Client: One arginine on my target, a helix-turn-helix transcriptional regulator from Alteromonas, has a glutamate, a methionine and two lysines of my 91-residue minibinder gathered around it.

The target is: MICLPPSFDGKQLRALRREAGLTQQQIAEKLCISRETVVAIENNKPSAIEGLKLKTIQMWCCACRPSVRYRTLDSFTHYLLNLVSKKEYE

The starting binder is: SKEEREQMLLSKEFAPEFIKEIKKVAAEYQTAEGIEVVELLIFLAEMLIKEAAKAGKPLEPLKKQFQKLRKELKAQLKKLKKEKAAEEAAQ

This is the structural model for those sequences.
């Protein structure tokens, strides 16, 4: 089973939320998770990043997508694609 | 309009290269270990279908390209899940 690497940077999700104009509480409600979990993810708390599921990232994207610029989505999707690629870009 | 300009850029610059990259990453994940990555790739295709659909006719060819990609990725996902189930039954 492939999990997100522990190097996933929760600030990528924070940038989406902030550009969308959503508070941490508002995105937490949309995702049906606690505000404390949103804060922990955005601050790169190790246990929160380790437990971060792909579905949560998808829901975060969907909540923010209507309100962010194309270039922001493009940058984030390339970040995700690069993160899961096991190419020799090290 | 800014939105129209962005939609044209999406169809001209982004989609062919992005589809190529998604297919390249998908090819790296041909075993059950790649199920979550293929699910991510399907999500990316679905997001892009939604963006193209908002523009309507100007981006209809782009939408069709992402729909084709999604279909191929879903077939790959189905194959990987079937192989995972068979592998677990054999253990």
């Amino acid at each position: 089973m492939i999990c997100l690497p522990p190097s996933f940077d929760g600030k990528q999700l924070r940038a989406l939320r902030r550009e969308a104009g959503l508070t941490q509480q508002q995105i937490a409600e949309k995702l049906c998770i606690s505000r404390e979990t949103v804060v922990a993810i955005e601050n790169n708390k190790p246990s929160a990043i380790e437990g971060l599921k792909l579905k949560t990232i998808q829901m975060w994207c969907c909540a923010c997508r209507p309100s962010v610029r194309y270039r922001t989505l493009d940058s984030f999707t390339h970040y995700l694609l690069n993160l899961v690629s096991k190419k020799e870009y090290e | 309009s800014k939105e129209e300009r962005e939609q044209m850029l999406l169809s001209k610059e982004f989609a062919p290269e992005f589809i190529k990259e998604i297919k390249k990453v998908a090819a790296e994940y041909q075993t059950a270990e790649g199920i979550e990555v293929v699910e991510l790739l399907i999500f990316l295709a679905e997001m892009l279908i939604k963006e193209a659909a908002k523009a309507g006719k100007p981006l209809e060819p782009l939408k069709k390209q992402f729909q084709k990609l999604r279909k191929e990725l879903k077939a790959q996902l189905k194959k990987l899940k079937k192989e995972k189930a068979a592998e677990e039954a054999a253990q």

Consultant: Every structure and binding effect here is computed rather than measured. That arginine is target Arg65, which forms a salt bridge with binder Glu51. The binder's second helix runs past it, while the first covers target Leu81. We compare each variant with the working design, meaning the best so far.

Client: Binder Leu44, in the second helix, rests against target Thr77. Does L44K leave binding unchanged?

Consultant: Yes, predicted binding is about the same, so leucine stays. The lysine forms a salt bridge with target Asp74, hydrogen-bonds to Thr77 and touches Leu81. However, the binder shifts and its Phe18 loses contacts, which may offset those gains.

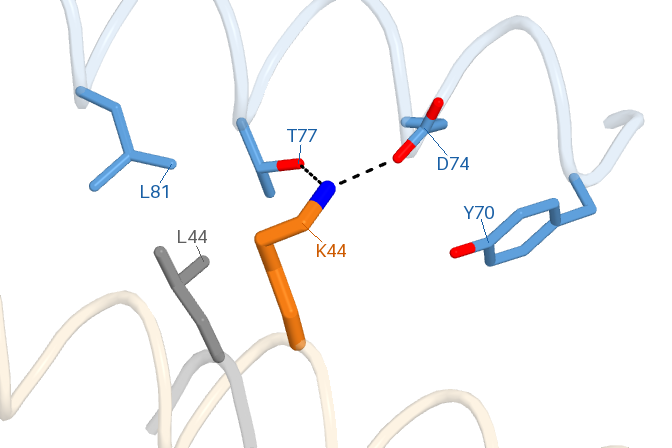
L44K beside target Tyr70, Asp74, Thr77 and Leu81, with the old side chain gray, the new one orange and target residues blue. The close-ups each come from a single predicted structure, whose polar contacts are dashed; the text follows the consensus of the predictions, so the two can differ.

Client: Binder Val25, in the first helix, touches target Leu81. What does V25I do to binding?

Consultant: Nothing notable; predicted binding holds steady. Isoleucine also reaches target Val84 and Ser85, so there seems to be room for an extra methyl group, but little reward.

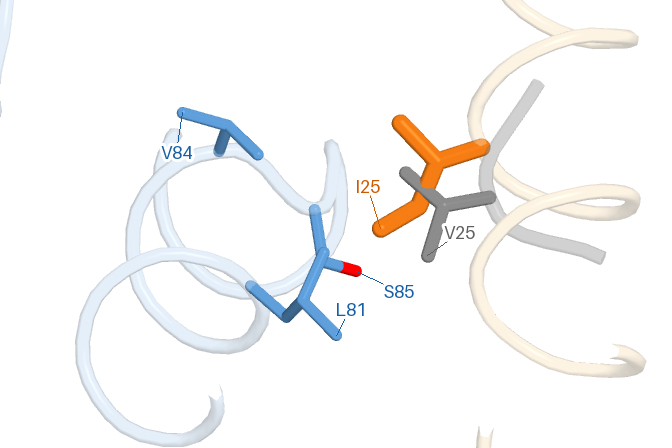
V25I with target Leu81, Val84 and Ser85.

Client: Binder Leu10, in the first helix, has no lasting contact, and Glu33, in the second, grazes target Ile2. Would L10K/E33L bind any differently from the working design?

Consultant: Yes, far more weakly, by prediction. The variant has no reliable placement on the target, so contacts cannot explain the drop, and neither change can be singled out.

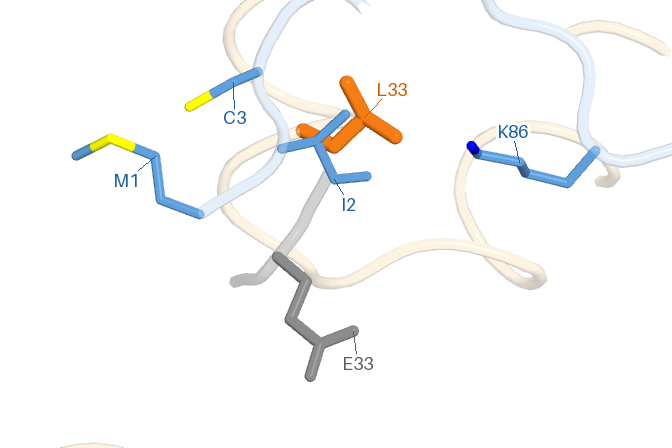
E33L laid onto the earlier design's pose, with target Met1, Ile2, Cys3 and Lys86.

Client: Binder Lys84, in the third helix, has no regular partner on the target. If K84R were the only difference, would binding remain the same?

Consultant: Yes, it is expected to. Arginine finds no partner either, and keeping the same charge outside the interface probably alters little.

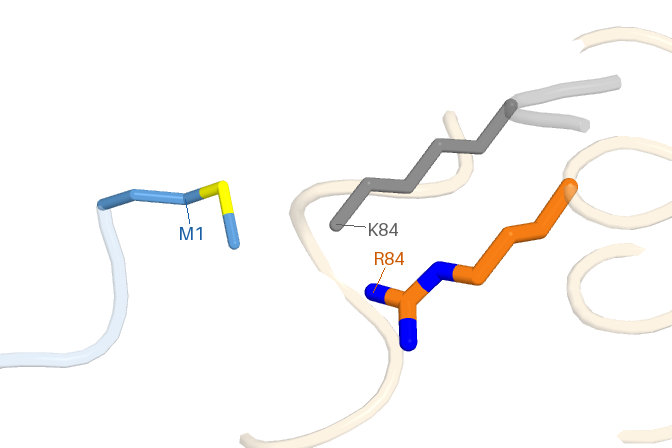
K84R with target Met1.

Client: In the binder's first helix, Phe14 makes no consistent contact and Val25 meets target Leu81. How does F14P/V25L change affinity?

Consultant: It probably lowers it, according to the predictions, and the binder's position becomes uncertain. Proline may disturb the helix, or leucine may fit poorly, but this pair cannot separate those possibilities.

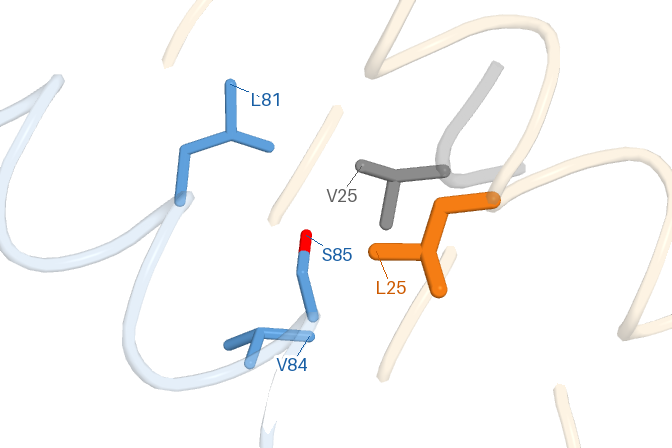
V25L with target Leu81, Val84 and Ser85.

Client: Binder Leu40, in the second helix, lies against target Leu54. What does L40W do to the strength of the complex?

Consultant: It weakens the modelled complex. No dependable arrangement emerges, so it is only an inference that tryptophan is too bulky for this hydrophobic spot.

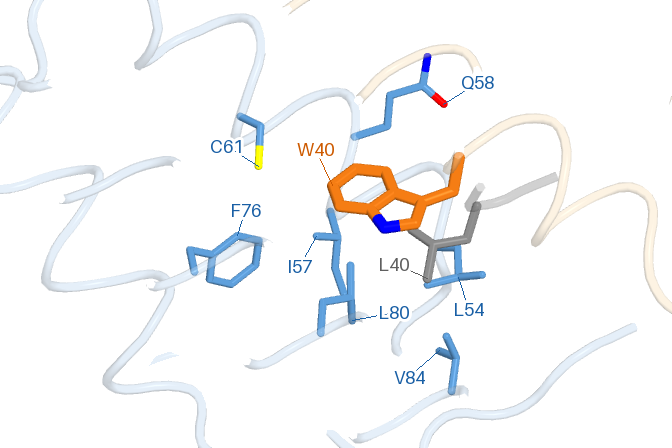
L40W among target residues including Leu54, Gln58, Leu80 and Val84.

Client: Binder Phe18, in the first helix, covers target Thr77, His78 and Leu81. Does F18T leave binding unchanged?

Consultant: No, predicted binding goes up greatly, and F18T enters the working design. Threonine hydrogen-bonds to target Asp74 and His78, while binder Glu21 settles against target His78 and Leu81. A small hydroxyl-bearing side chain probably suits this polar patch better than a large nonpolar ring.

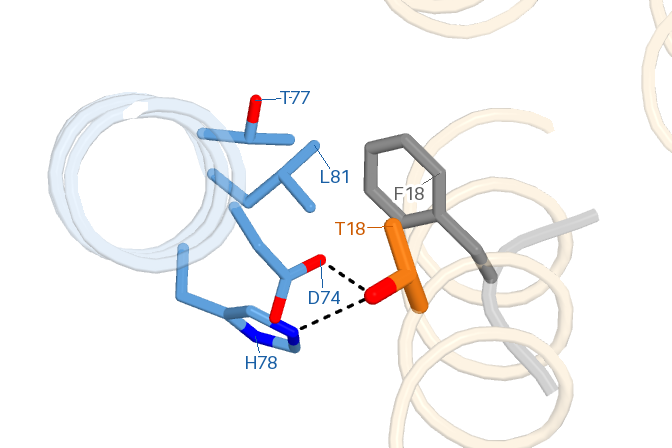
F18T with target Asp74, Thr77, His78 and Leu81.

Client: Binder Lys54, in the second helix, now hydrogen-bonds to the backbone of target Arg65 and Pro66, close to the arginine's like charge. What does K54M do to binding?

Consultant: Predicted binding holds steady, so lysine stays. Methionine only brushes those two residues. Relief from repulsion may balance the lost hydrogen bonds.

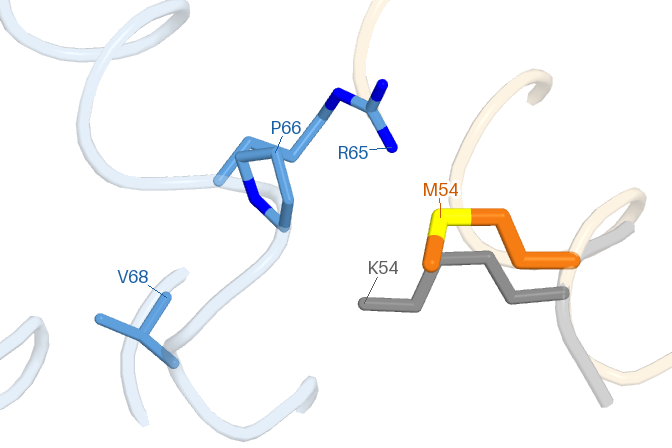
K54M with target Arg65, Pro66 and Val68.

Client: Binder Leu10 now leans on target Tyr70. Would L10K alone bind any differently from the working design?

Consultant: No, essentially no differently in the predictions. Lysine loses that contact, while binder Glu17 picks up target His78. This casts suspicion on E33L in the earlier pair, although the working design has changed since then.

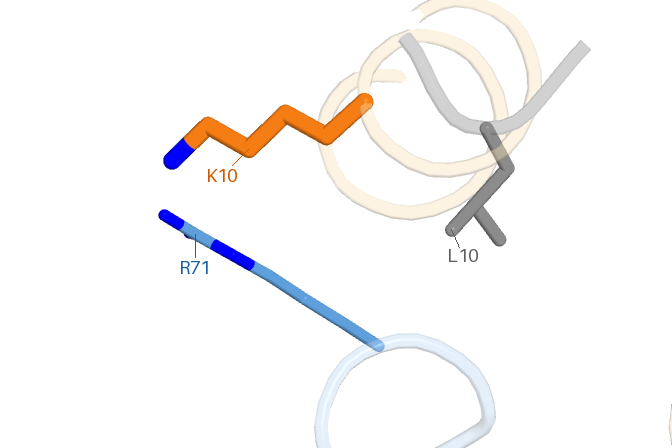
L10K with target Arg71, the old binder laid onto the new pose.

Client: Binder Leu40 still meets target Leu54. If L40D were the only difference, would binding remain the same?

Consultant: No, it is predicted to fall sharply, with no trustworthy bound structure. Burying a charge beside leucine is probably costly. Together with L40W, this suggests a need for a medium-sized hydrophobic side chain.

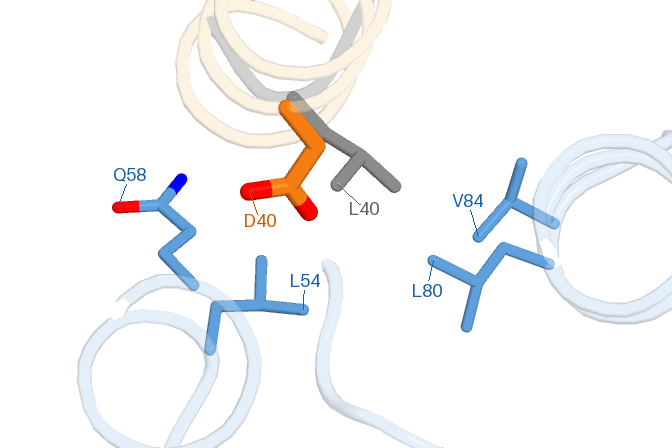
L40D laid onto the earlier design's pose, with target Leu54, Gln58, Leu80 and Val84.

Client: Binder Glu33 now forms a salt bridge with target Lys86, and binder Phe66, in the third helix, skims target Tyr70. How does E33I/F66I change affinity?

Consultant: Computed affinity drops a great deal. Neither isoleucine keeps hold of the target, and binder Lys54 loses its hydrogen bonds to the target backbone. Both variants replacing Glu33 with a hydrophobic residue fare badly, suggesting its charge matters, though neither isolates it.

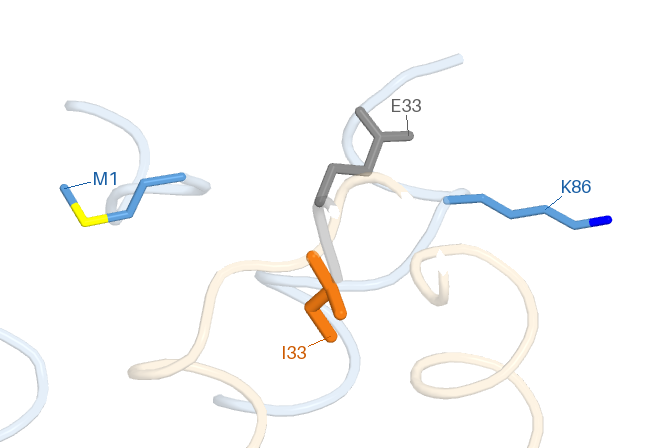
E33I with target Met1 and Lys86.

Client: Binder Leu62, in the third helix, touches target Tyr70. What does L62Y do to the strength of the complex?

Consultant: Nothing notable is predicted. The new tyrosine makes no lasting contact, and binder Leu10 also leaves target Tyr70, so both leucine contacts appear dispensable.

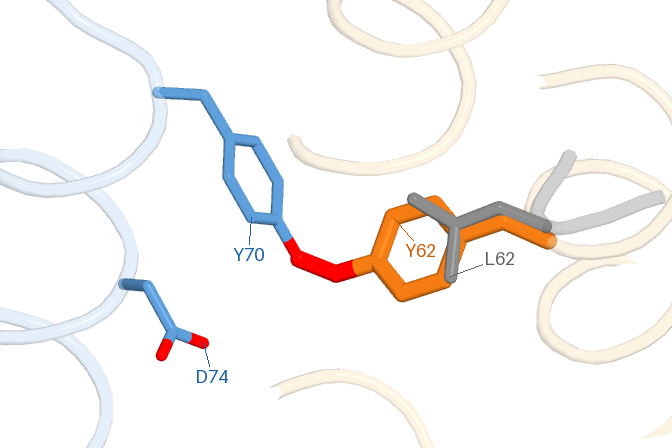
L62Y with target Tyr70 and Asp74.

Client: Binder Phe14 now rests on target Arg71, with binder Leu62 still on target Tyr70. Does F14W/L62E leave binding unchanged?

Consultant: Yes, about unchanged in the model. Tryptophan just grazes target Asp74, and glutamate finds no steady partner. Unless the effects cancel, neither old contact seems to contribute much.

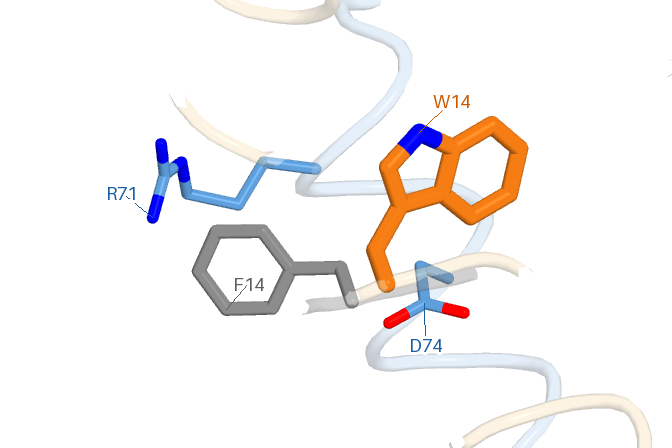
F14W with target Arg71 and Asp74.

Client: Binder Glu36, in the second helix, contacts target Ile2, while binder Lys54 bonds to the backbone of target Arg65 and Pro66. What does E36D/K54Y do to binding?

Consultant: It weakens predicted binding. Aspartate touches target Met1 and hydrogen-bonds to its backbone, while tyrosine hardly reaches target Arg65. K54M gives up the same lysine bonds harmlessly, so the shorter acid or the bulky ring may be responsible.

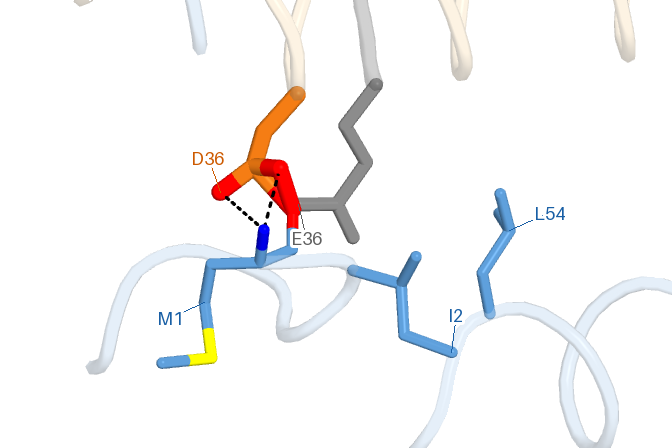
E36D with target Met1, Ile2 and Leu54.

Client: Starting from those same contacts, would E36I/K54D bind any differently from the working design?

Consultant: Yes, it is expected to bind far more weakly. An acid near target Arg65 looks attractive on charge alone, but the pair yields no credible pose, leaving the cause unresolved.

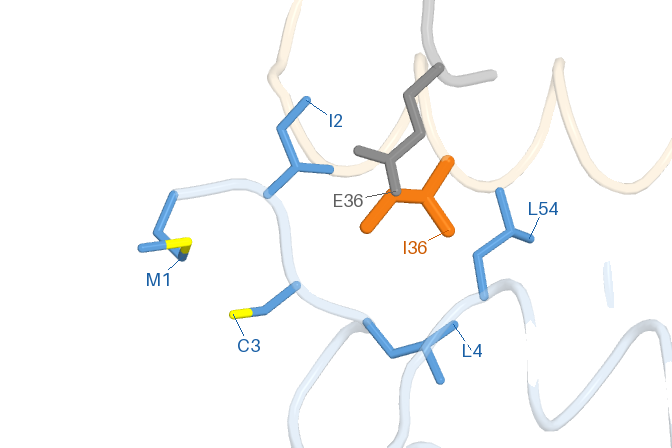
E36I with target Met1, Ile2, Cys3, Leu4 and Leu54.

Client: Binder Leu44 now sits against target Thr77 and Leu81. If L44Y were the only difference, would binding remain the same?

Consultant: No, predicted binding would decrease steeply. Tyrosine keeps target Thr77 but trades Leu81 for Leu80, and binder Ile22, Glu36 and Met47 each lose a contact. Since flexible lysine is tolerated here in the starting design, the rigid ring may be pushing the surfaces out of register.

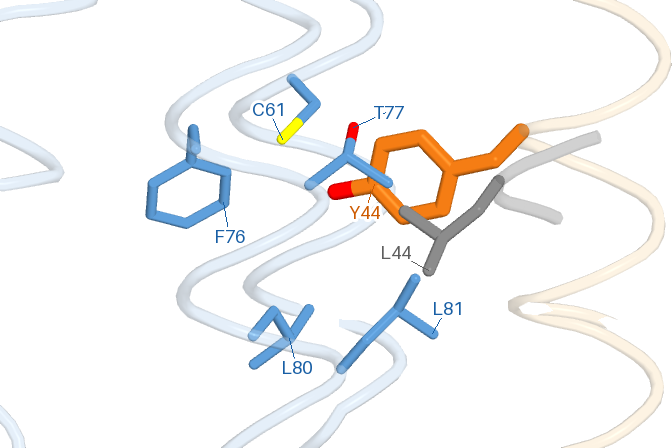
L44Y with target Cys61, Phe76, Thr77, Leu80 and Leu81.

Client: Binder Phe14 touches target Arg71, and binder Leu48, in the second helix, touches target Tyr70. How does F14R/L48H change affinity?

Consultant: It raises predicted affinity greatly, and both changes join the working design. Arginine forms a salt bridge with target Asp74. Histidine hydrogen-bonds to target Tyr70 and Thr77 and nestles against Tyr70, Leu73 and Asp74. Both plausibly satisfy polar groups that the old side chains could not, but neither can take the credit alone.

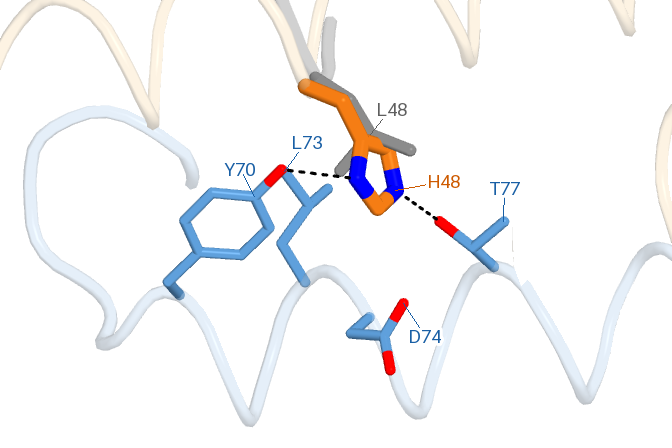
L48H with target Tyr70, Leu73, Asp74 and Thr77.

Client: Which design comes out best overall?

Consultant: The one carrying F14R/F18T/L48H. It is predicted to bind far better than the start, and its interface is modelled with confidence.

Its sequence is: SKEEREQMLLSKERAPETIKEIKKVAAEYQTAEGIEVVELLIFLAEMHIKEAAKAGKPLEPLKKQFQKLRKELKAQLKKLKKEKAAEEAAQ

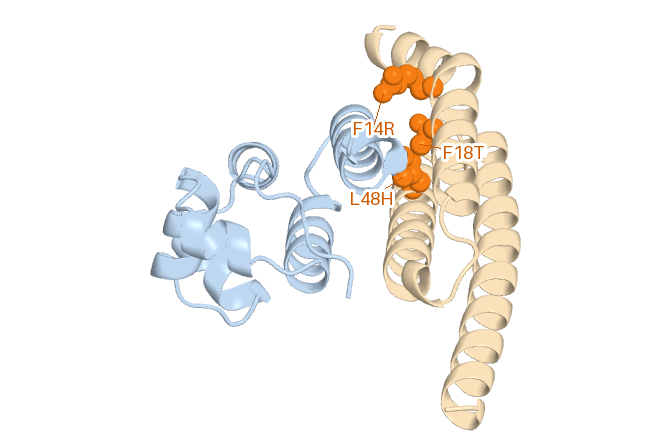
The whole final complex, with the target pale blue, the binder pale orange and side chains that differ from the start as orange spheres.

Client: So what does this target want from a binder?

Consultant: The predictions favor polar partners around target Tyr70, Asp74, Thr77 and His78. On the binder, that means a small hydrogen-bonding residue at 18 and, supported only as a pair, arginine at 14 with histidine at 48.

Elsewhere, the favored design keeps its hydrophobic contacts: binder Ile22 and Val25 on target Leu81, binder Val37 on target Ile2 and Val84, binder Leu40 on target Leu54, and binder Leu44 on target Thr77. Binder Phe43 and Met47 cover target Cys61 and Cys62, while binder Glu33 and Glu51 pair with target Lys86 and Arg65, respectively. Binder positions 22, 37, 43, 47 and 51 are never varied, so their roles rest on modelled contacts alone.

The predictions argue against large rings at binder positions 40 and 44 and an acid at 40. Less certainly, since the evidence comes from paired changes, they discourage proline at 14 and replacing Glu33 or Glu36.